# Tuning a minibinder against Prevotella scopos thioredoxin

An arginine, sitting in a loop just before a cysteine, marks this site on a thioredoxin from Prevotella scopos. The binder was a helical miniprotein of 82 residues. All structures and outcomes here are model predictions, untested by experiment.

Target sequence: MSECFSKKHLGNPISDMMEFGNKNADIVITTFISLRCTHCRKVVNDVINLLTQFPKRFLWRVVIDGVYHPAMPEDVFAKINARQLNLLRLYHQDKKQCMKALRGWNIMRNNIKDAYLIAAYRHQLEMLQSKNISHYPHIWVNDYIFPKEYTIKDLLCMQDEIIQLR

Starting binder: SIKEFINWLYKLLIKLLKRLKRLIKDKKNDGDDSDIEDLLDEFYEILEVYVEIAKKSNSSGEKTKKLKKEYIEIYKQVKKRR

Backbone model:
């Protein structure tokens, strides 16, 4: 059990991550996901179910991978990442609608022209690429990398251990 | 450079194509192709961007023709699954 939480993540947090749940929770789940990843859909649903059942116990942070290259024109960036940008727009307008879109995996492709939002997401992707994540989903629980052999539901059995490792 | 980006984007499209072909091969005909259709739509959208930017940069027409042919062939395969 304790060996499962021996790998600390060493990276700085990504700026302006989407956050859901209780900001004061003792357990922070950070999910790095891709919209091209069918397994990521299951993880998202499992976390949302966990937040619904235990609204005070968890904080959920979400970072969504996108397509970014330093030489990429801004209009091309916005077009290719239209779903991710639209999700971020929803997050800032209405967190409940954003979480509903994530639960349903129903993220519309809208042309976002908000330069601030585009720049913020581009910065997130620059930071994400620096973390050298090789596969998605990639999950942190507090300061630790969540092992692949566990499911999100297993967190319910591990709460005291996670809190003590803080 | 923009040429480095165009080549990187081509490689991305090839990766998506391989993933799409694998998904079609492995998926049972259960009437729910929503994941295949989503990936096909994404491939087409990125292909559209690639075609536009490669044309403006006088980059390889050969690669563009190959990707368009692959898209048409996969589109037909997906249509026939119904």
């Amino acid at each position: 059990m304790s060996e499962c939480f021996s790998k600390k993540h060493l990276g700085n947090p990504i700026s302006d991550m989407m956050e859901f749940g209780n900001k004061n929770a003792d357990i922070v789940i950070t999910t790095f996901i891709s919209l091209r990843c069918t397994h990521c859909r299951k993880v998202v649903n499992d976390v949302i179910n966990l937040l619904t059942q235990f609204p005070k116990r968890f904080l959920w942070r979400v970072v969504i991978d996108g397509v970014y290259h330093p030489a990429m024109p801004e209009d091309v960036f916005a077009k290719i990442n239209a779903r991710q940008l639209n999700l971020l727009r929803l997050y800032h307008q209405d967190k409940k609608q954003c979480m509903k879109a994530l639960r349903g995996w129903n993220i519309m492709r809208n042309n976002i022209k908000d330069a601030y939002l585009i720049a913020a997401y581009r910065h997130q992707l620059e930071m994400l690429q620096s973390k050298n994540i090789s596969h998605y989903p990639h999950i942190w629980v507090n300061d630790y990398i969540f092992p692949k052999e566990y499911t999100i539901k297993d967190l319910l059995c591990m709460q005291d251990e996670i809190i003590q490792l803080r | 450079s923009i040429k480095e980006f165009i080549n990187w984007l081509y490689k991305l499209l090839i990766k998506l194509l391989k993933r799409l072909k694998r998904l079609i091969k492995d998926k049972k005909n259960d009437g729910d192709d929503s994941d295949i259709e989503d990936l096909l739509d994404e491939f087409y959208e990125i292909l559209e961007v690639y075609v536009e930017i490669a044309k403006k940069s006088n980059s390889s027409g050969e690669k563009t023709k190959k990707l368009k042919k692959e898209y048409i062939e996969i589109y037909k395969q997906v249509k026939k699954r119904r």

That arginine is the target's R36. At the start, the binder's first helix ran from there along the target's V67–P73 loop. Its second helix offered acids to the target's R36, R83 and R109, and valine to a helical patch at V76, K79 and I80. Every swap below is in the binder, and each variant was compared with the working design, meaning the best up to that point.

## Variant 1: E4Y and E42K

With E4Y and E42K, predicted affinity fell. Position 4, in the first helix, only grazed the target's H69 before and after. In the second helix, lysine still lay against the target's R36 but gave up glutamate's salt bridges to R36 and R83. The pose shifted, pulling binder L12 off the target's V67 and binder E45 off R109. Neither swap was kept.

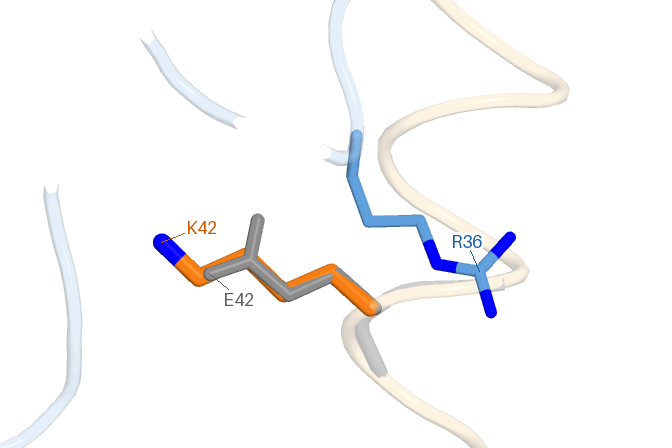
E42K beside target R36, with the old binder laid onto the new pose, the old side chain gray, the new one orange and target residues blue. Only one of the repeated predictions is pictured each time, with dashes for its possible hydrogen bonds; only those that persist from model to model count as bonds in the text.

## Variant 2: E42K

Swapping in E42K alone left an about equally good predicted binder. The salt bridges vanished again and the pose moved, leaving lysine brushing the target's D65. Binder D38 settled against the target's R36, perhaps compensating. The previous loss therefore seemed to involve E4Y or the combination. The starting sequence stayed.

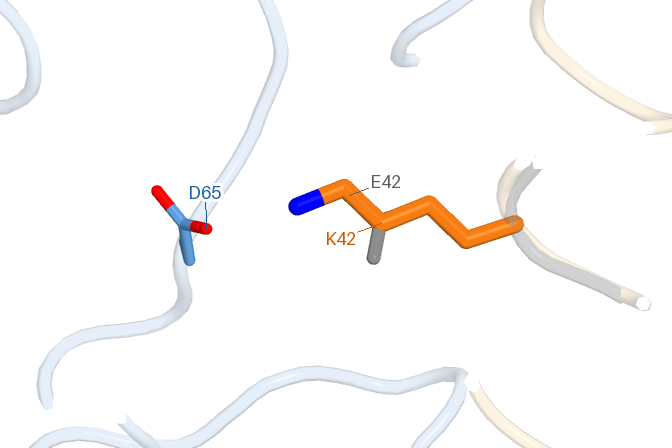
E42K and target D65, with the old binder laid onto the new pose.

## Variant 3: L16I and D35E

In the L16I and D35E variant, modelled binding was about as strong as in the working design. Leucine in the first helix had rested on the target's R36, which isoleucine, branching nearer the backbone, hardly reached. In the second helix, either acid at 35 only skimmed the target's T38. Both conservative swaps were dropped.

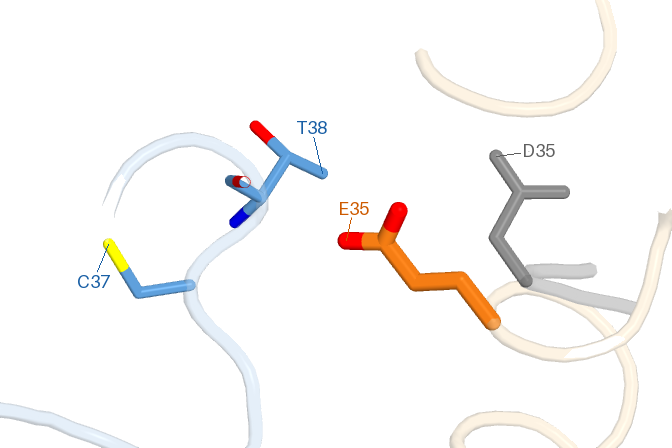
D35E near target C37 and T38.

## Variant 4: F5W

With F5W, predicted affinity held steady. Tryptophan covered the same target residues as phenylalanine: H69, A71, M72, P73 and V76. The larger ring found no new partner, and binder I2 lost the target's P73, so the extra bulk apparently bought nothing. Phenylalanine stayed.

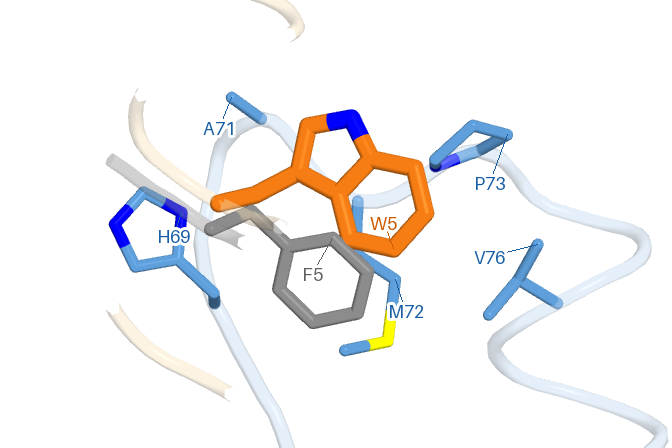
F5W against target H69, A71, M72, P73 and V76.

## Variant 5: F5W and W8F

Swapping in F5W and W8F left computed binding about the same. W5 behaved as before. A helical turn away, phenylalanine kept tryptophan's hold on the target's V67, Y68 and H69 and added M72, which binder L9 also reached. A smaller ring evidently could cover this loop, but the pair was not adopted.

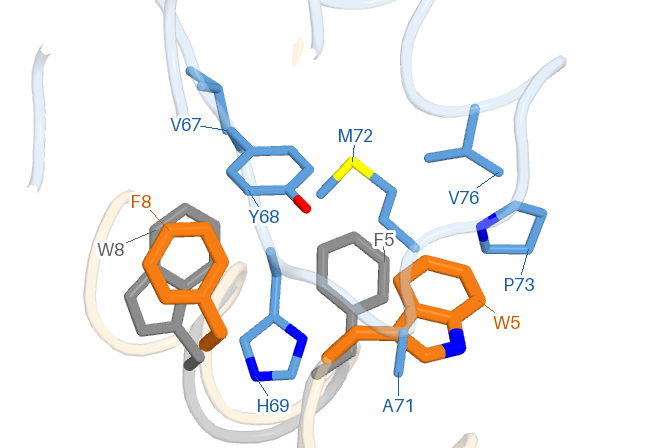
F5W and W8F along target V67, Y68, H69, M72 and P73.

## Variant 6: R19H and E45D

In the R19H and E45D variant, predicted binding matched the working design. Arginine in the first helix had lain along the target's R36 and hydrogen-bonded to its backbone, while the shorter histidine made only glancing contact. Aspartate in the second helix kept the salt bridge to the target's R109 without glutamate's packing. A new bridge from binder E48 to the target's K79 may have offset these losses. Neither swap went forward.

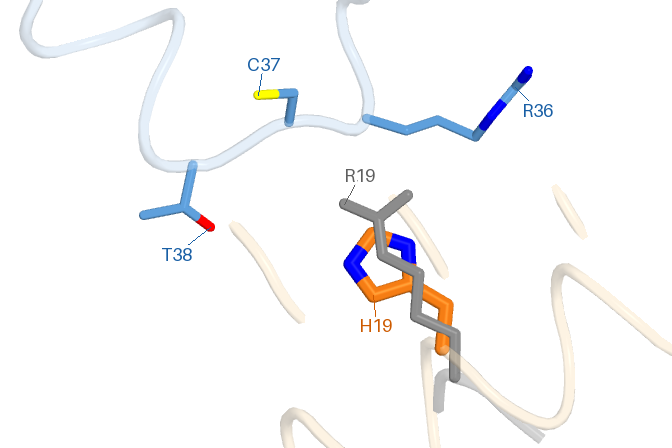
R19H near target R36, C37 and T38.

## Variant 7: E42Y and E45Q

With E42Y and E45Q, expected affinity hardly changed. Tyrosine traded the salt bridges at 42 for packing against the target's R36 and V67, and glutamine largely let go of R109. Binder I46 picked up the target's I80, though binder L12 lost V67. Nonpolar contact may have stood in for charge pairing. The working design was unchanged.

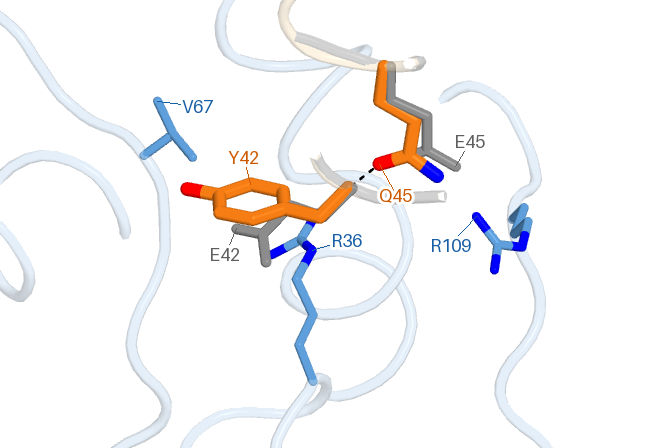
E42Y and E45Q with target R36, V67 and R109, the old binder laid onto the new pose.

## Variant 8: L12A and V49I

Swapping in L12A and V49I left a weaker predicted binder. Alanine was too short to replace leucine against the target's V67. In the second helix, isoleucine kept the target's K79 and I80 but lost V76. Either loss of hydrophobic contact could have been responsible, and both swaps were discarded.

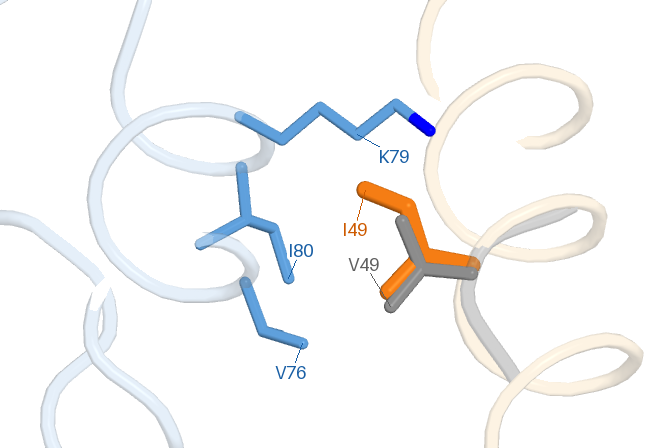
V49I facing target V76, K79 and I80.

## Variant 9: F5Y and L12A

In the F5Y and L12A variant, modelled binding was far weaker than in the working design. The binder could not be placed reliably, so no new contacts could be read. Adding a hydroxyl near the target's M72 and V76 while trimming the side chain over V67 may have undermined the first helix's grip, but the effects could not be separated. Neither was kept.

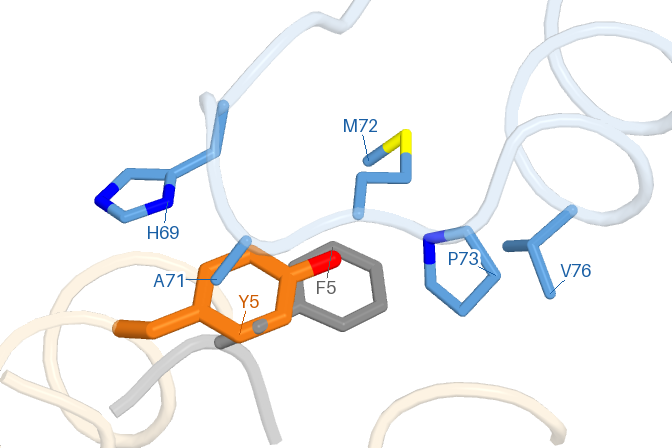
F5Y with target H69, A71, M72, P73 and V76.

## Variant 10: W8F and E42D

With W8F and E42D, predicted affinity rose. Phenylalanine retained the target's V67, Y68 and H69. Aspartate kept its packing and salt bridge with the target's R36, though not the bridge to R83. Smaller side chains may have let the helices seat better, but the contacts did not explain the gain or assign it to either swap. This became the working design.

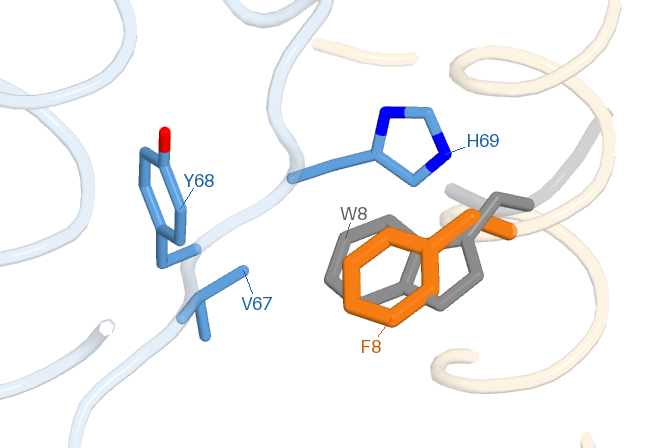
W8F against target V67, Y68 and H69.

## Variant 11: D35F

Swapping in D35F left a stronger predicted binder. Where aspartate had scarcely met the target's T38, phenylalanine nestled against R36, C37, T38 and W105. The ring probably helped by covering surface that a short acid left unused. New salt bridges also joined binder D32 to target R41 and binder D38 to target R83, although binder D42 packed less closely with R36. D35F was carried forward.

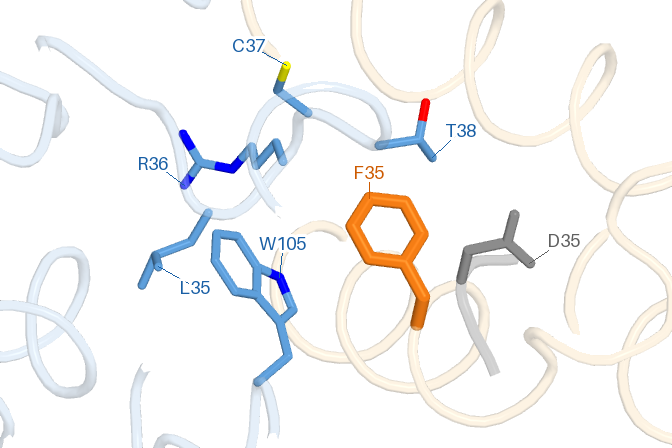
D35F among target L35, R36, C37, T38 and W105.

## Variant 12: E4Q and R19M

In the E4Q and R19M variant, computed binding was level with the working design. Position 4 still just brushed the target's H69. Methionine could not make arginine's hydrogen bond to the backbone of target R36. As with histidine earlier, that bond seemed dispensable. Both swaps were set aside.

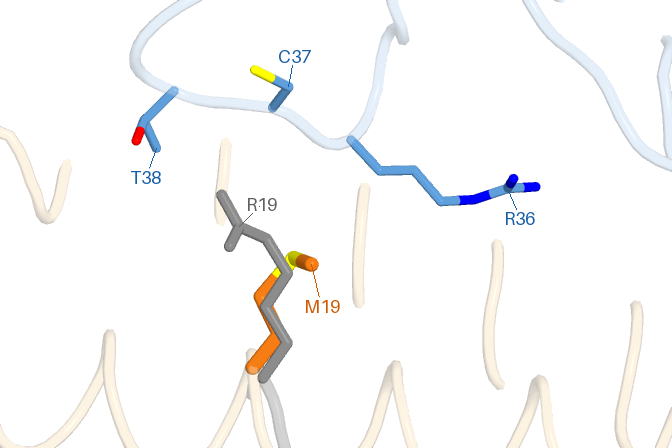
R19M near target R36, C37 and T38.

## Variant 13: F8N and F35L

With F8N and F35L, predicted affinity dropped. Small, polar asparagine gave up the target's V67 and Y68 and only grazed H69. Leucine held the target's T38 but lost R36, C37 and W105. A new hydrogen bond from binder E4 to target H69 apparently could not make up for this. Both rings stayed, though their separate contributions remained unknown.

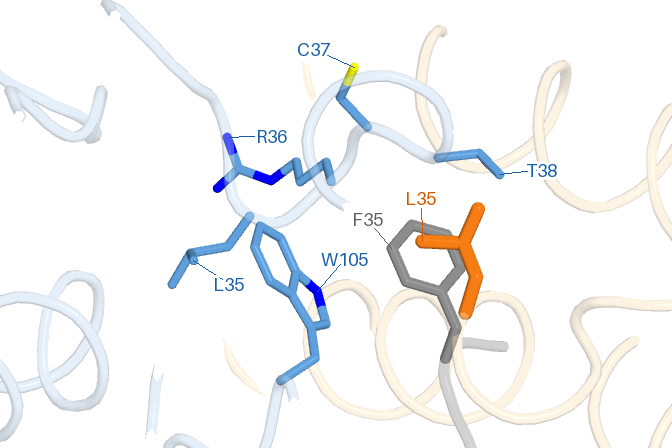
F35L with target L35, R36, C37, T38 and W105.

## Variant 14: L9Y

Swapping in L9Y left a far weaker predicted binder. Leucine in the first helix had only a light touch on the target's I80, whereas tyrosine pressed against both M72 and I80. The added contact did not explain the loss. A bulky ring with a hydroxyl may have fitted poorly in this nonpolar spot. Leucine was retained.

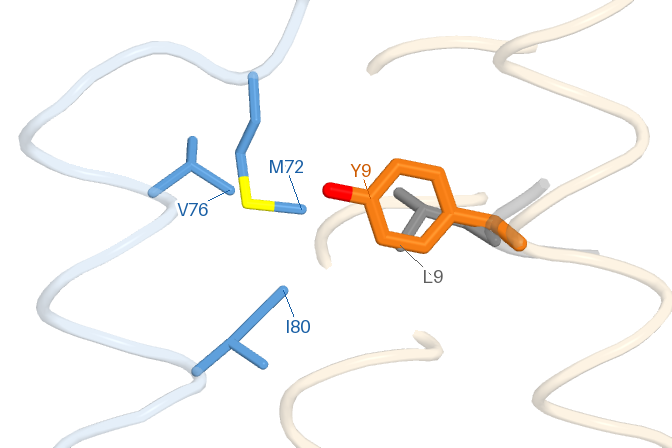
L9Y beside target M72, V76 and I80.

## Variant 15: F5W

In the F5W variant, now built on F8, F35 and D42, modelled binding was weaker than in the working design. Tryptophan added the target's A71 and P73 to H69, M72 and V76. Farther off, binder F35 lost target W105 and binder D32 lost target R41. A swap that had been neutral earlier perhaps now disturbed how the second helix sat. It was not kept.

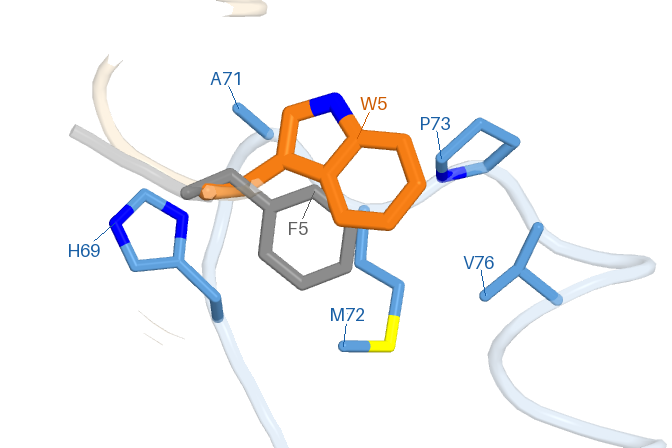
F5W against target H69, A71, M72, P73 and V76.

## Variant 16: F5D

With F5D, predicted affinity fell sharply, and no dependable bound arrangement emerged. Phenylalanine had covered the target's H69, M72 and V76. Putting a charge against that largely nonpolar surface probably cost both packing and hydration. The working design stood.

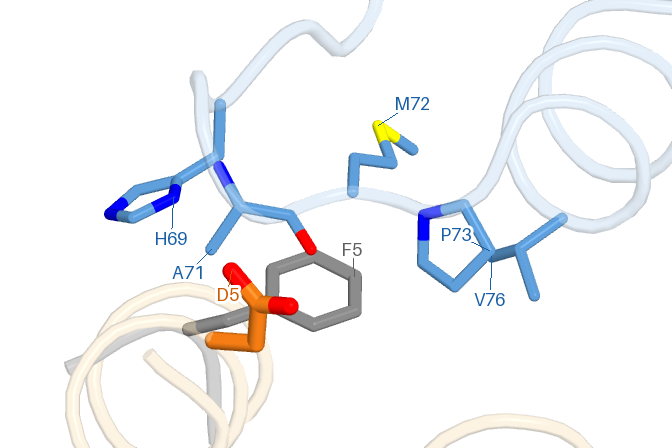
F5D with target H69, A71, M72, P73 and V76, the variant laid onto the earlier design's pose.

## Variant 17: F5V and E45N

Swapping in F5V and E45N left a stronger predicted binder. Valine kept the target's H69 and M72 and traded V76 for A71. Asparagine replaced a salt bridge to the target's K79 with a hydrogen bond to its backbone, and leaned on R109. Binder I2, F8 and L9 gained the target's P73, M72 and I80 respectively, though binder F35 lost W105. The smaller valine may have let its neighbors close in, but neither swap was tried alone. Both were kept.

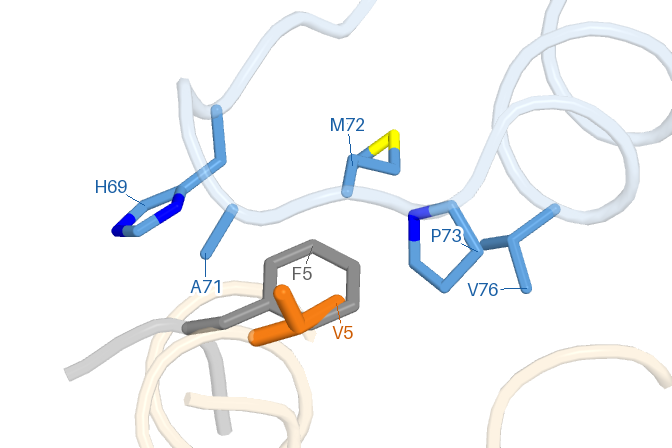
F5V with target H69, A71, M72, P73 and V76.

## What this target wants from a binder

The best design overall carried F5V, W8F, D35F, E42D and E45N. It was predicted to bind far better than the start, with a confidently modelled interface.

Final binder: SIKEVINFLYKLLIKLLKRLKRLIKDKKNDGDDSFIEDLLDDFYNILEVYVEIAKKSNSSGEKTKKLKKEYIEIYKQVKKRR

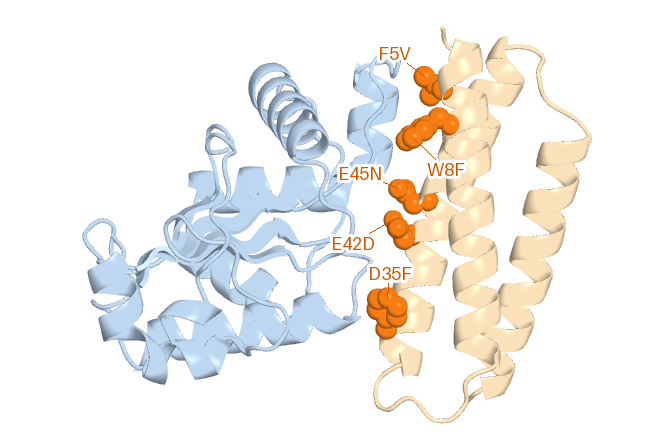
The final complex, with the target pale blue, the binder pale orange and side chains that differ from the start as orange spheres.

On the binder's first helix, the predictions favor a modestly sized nonpolar face over the target's V67–P73 loop and I80: valine or phenylalanine at 5, phenylalanine at 8, and leucines at 9 and 12. They disfavor aspartate at 5, tyrosine at 9 and, depending on context, tryptophan at 5. Alanine at 12 and asparagine at 8 appeared only in weaker predicted binders, though always alongside another swap.

On the second helix, the clearest preference is phenylalanine at 35 against the target's R36, C37 and T38, the only swap to improve predicted binding by itself. Valine at 49 covers the target's V76, K79 and I80. Around these, the favored design pairs binder acids with the target's basic residues: D42 with R36, D38 with R83, D41 with R109, and E48 and E52 with K79, while binder N45 reaches the K79 backbone. The polar contacts at binder positions 19, 42 and 45 looked negotiable, so the predictions favor getting the nonpolar fit settled first, without assuming that a larger side chain or more contact will help.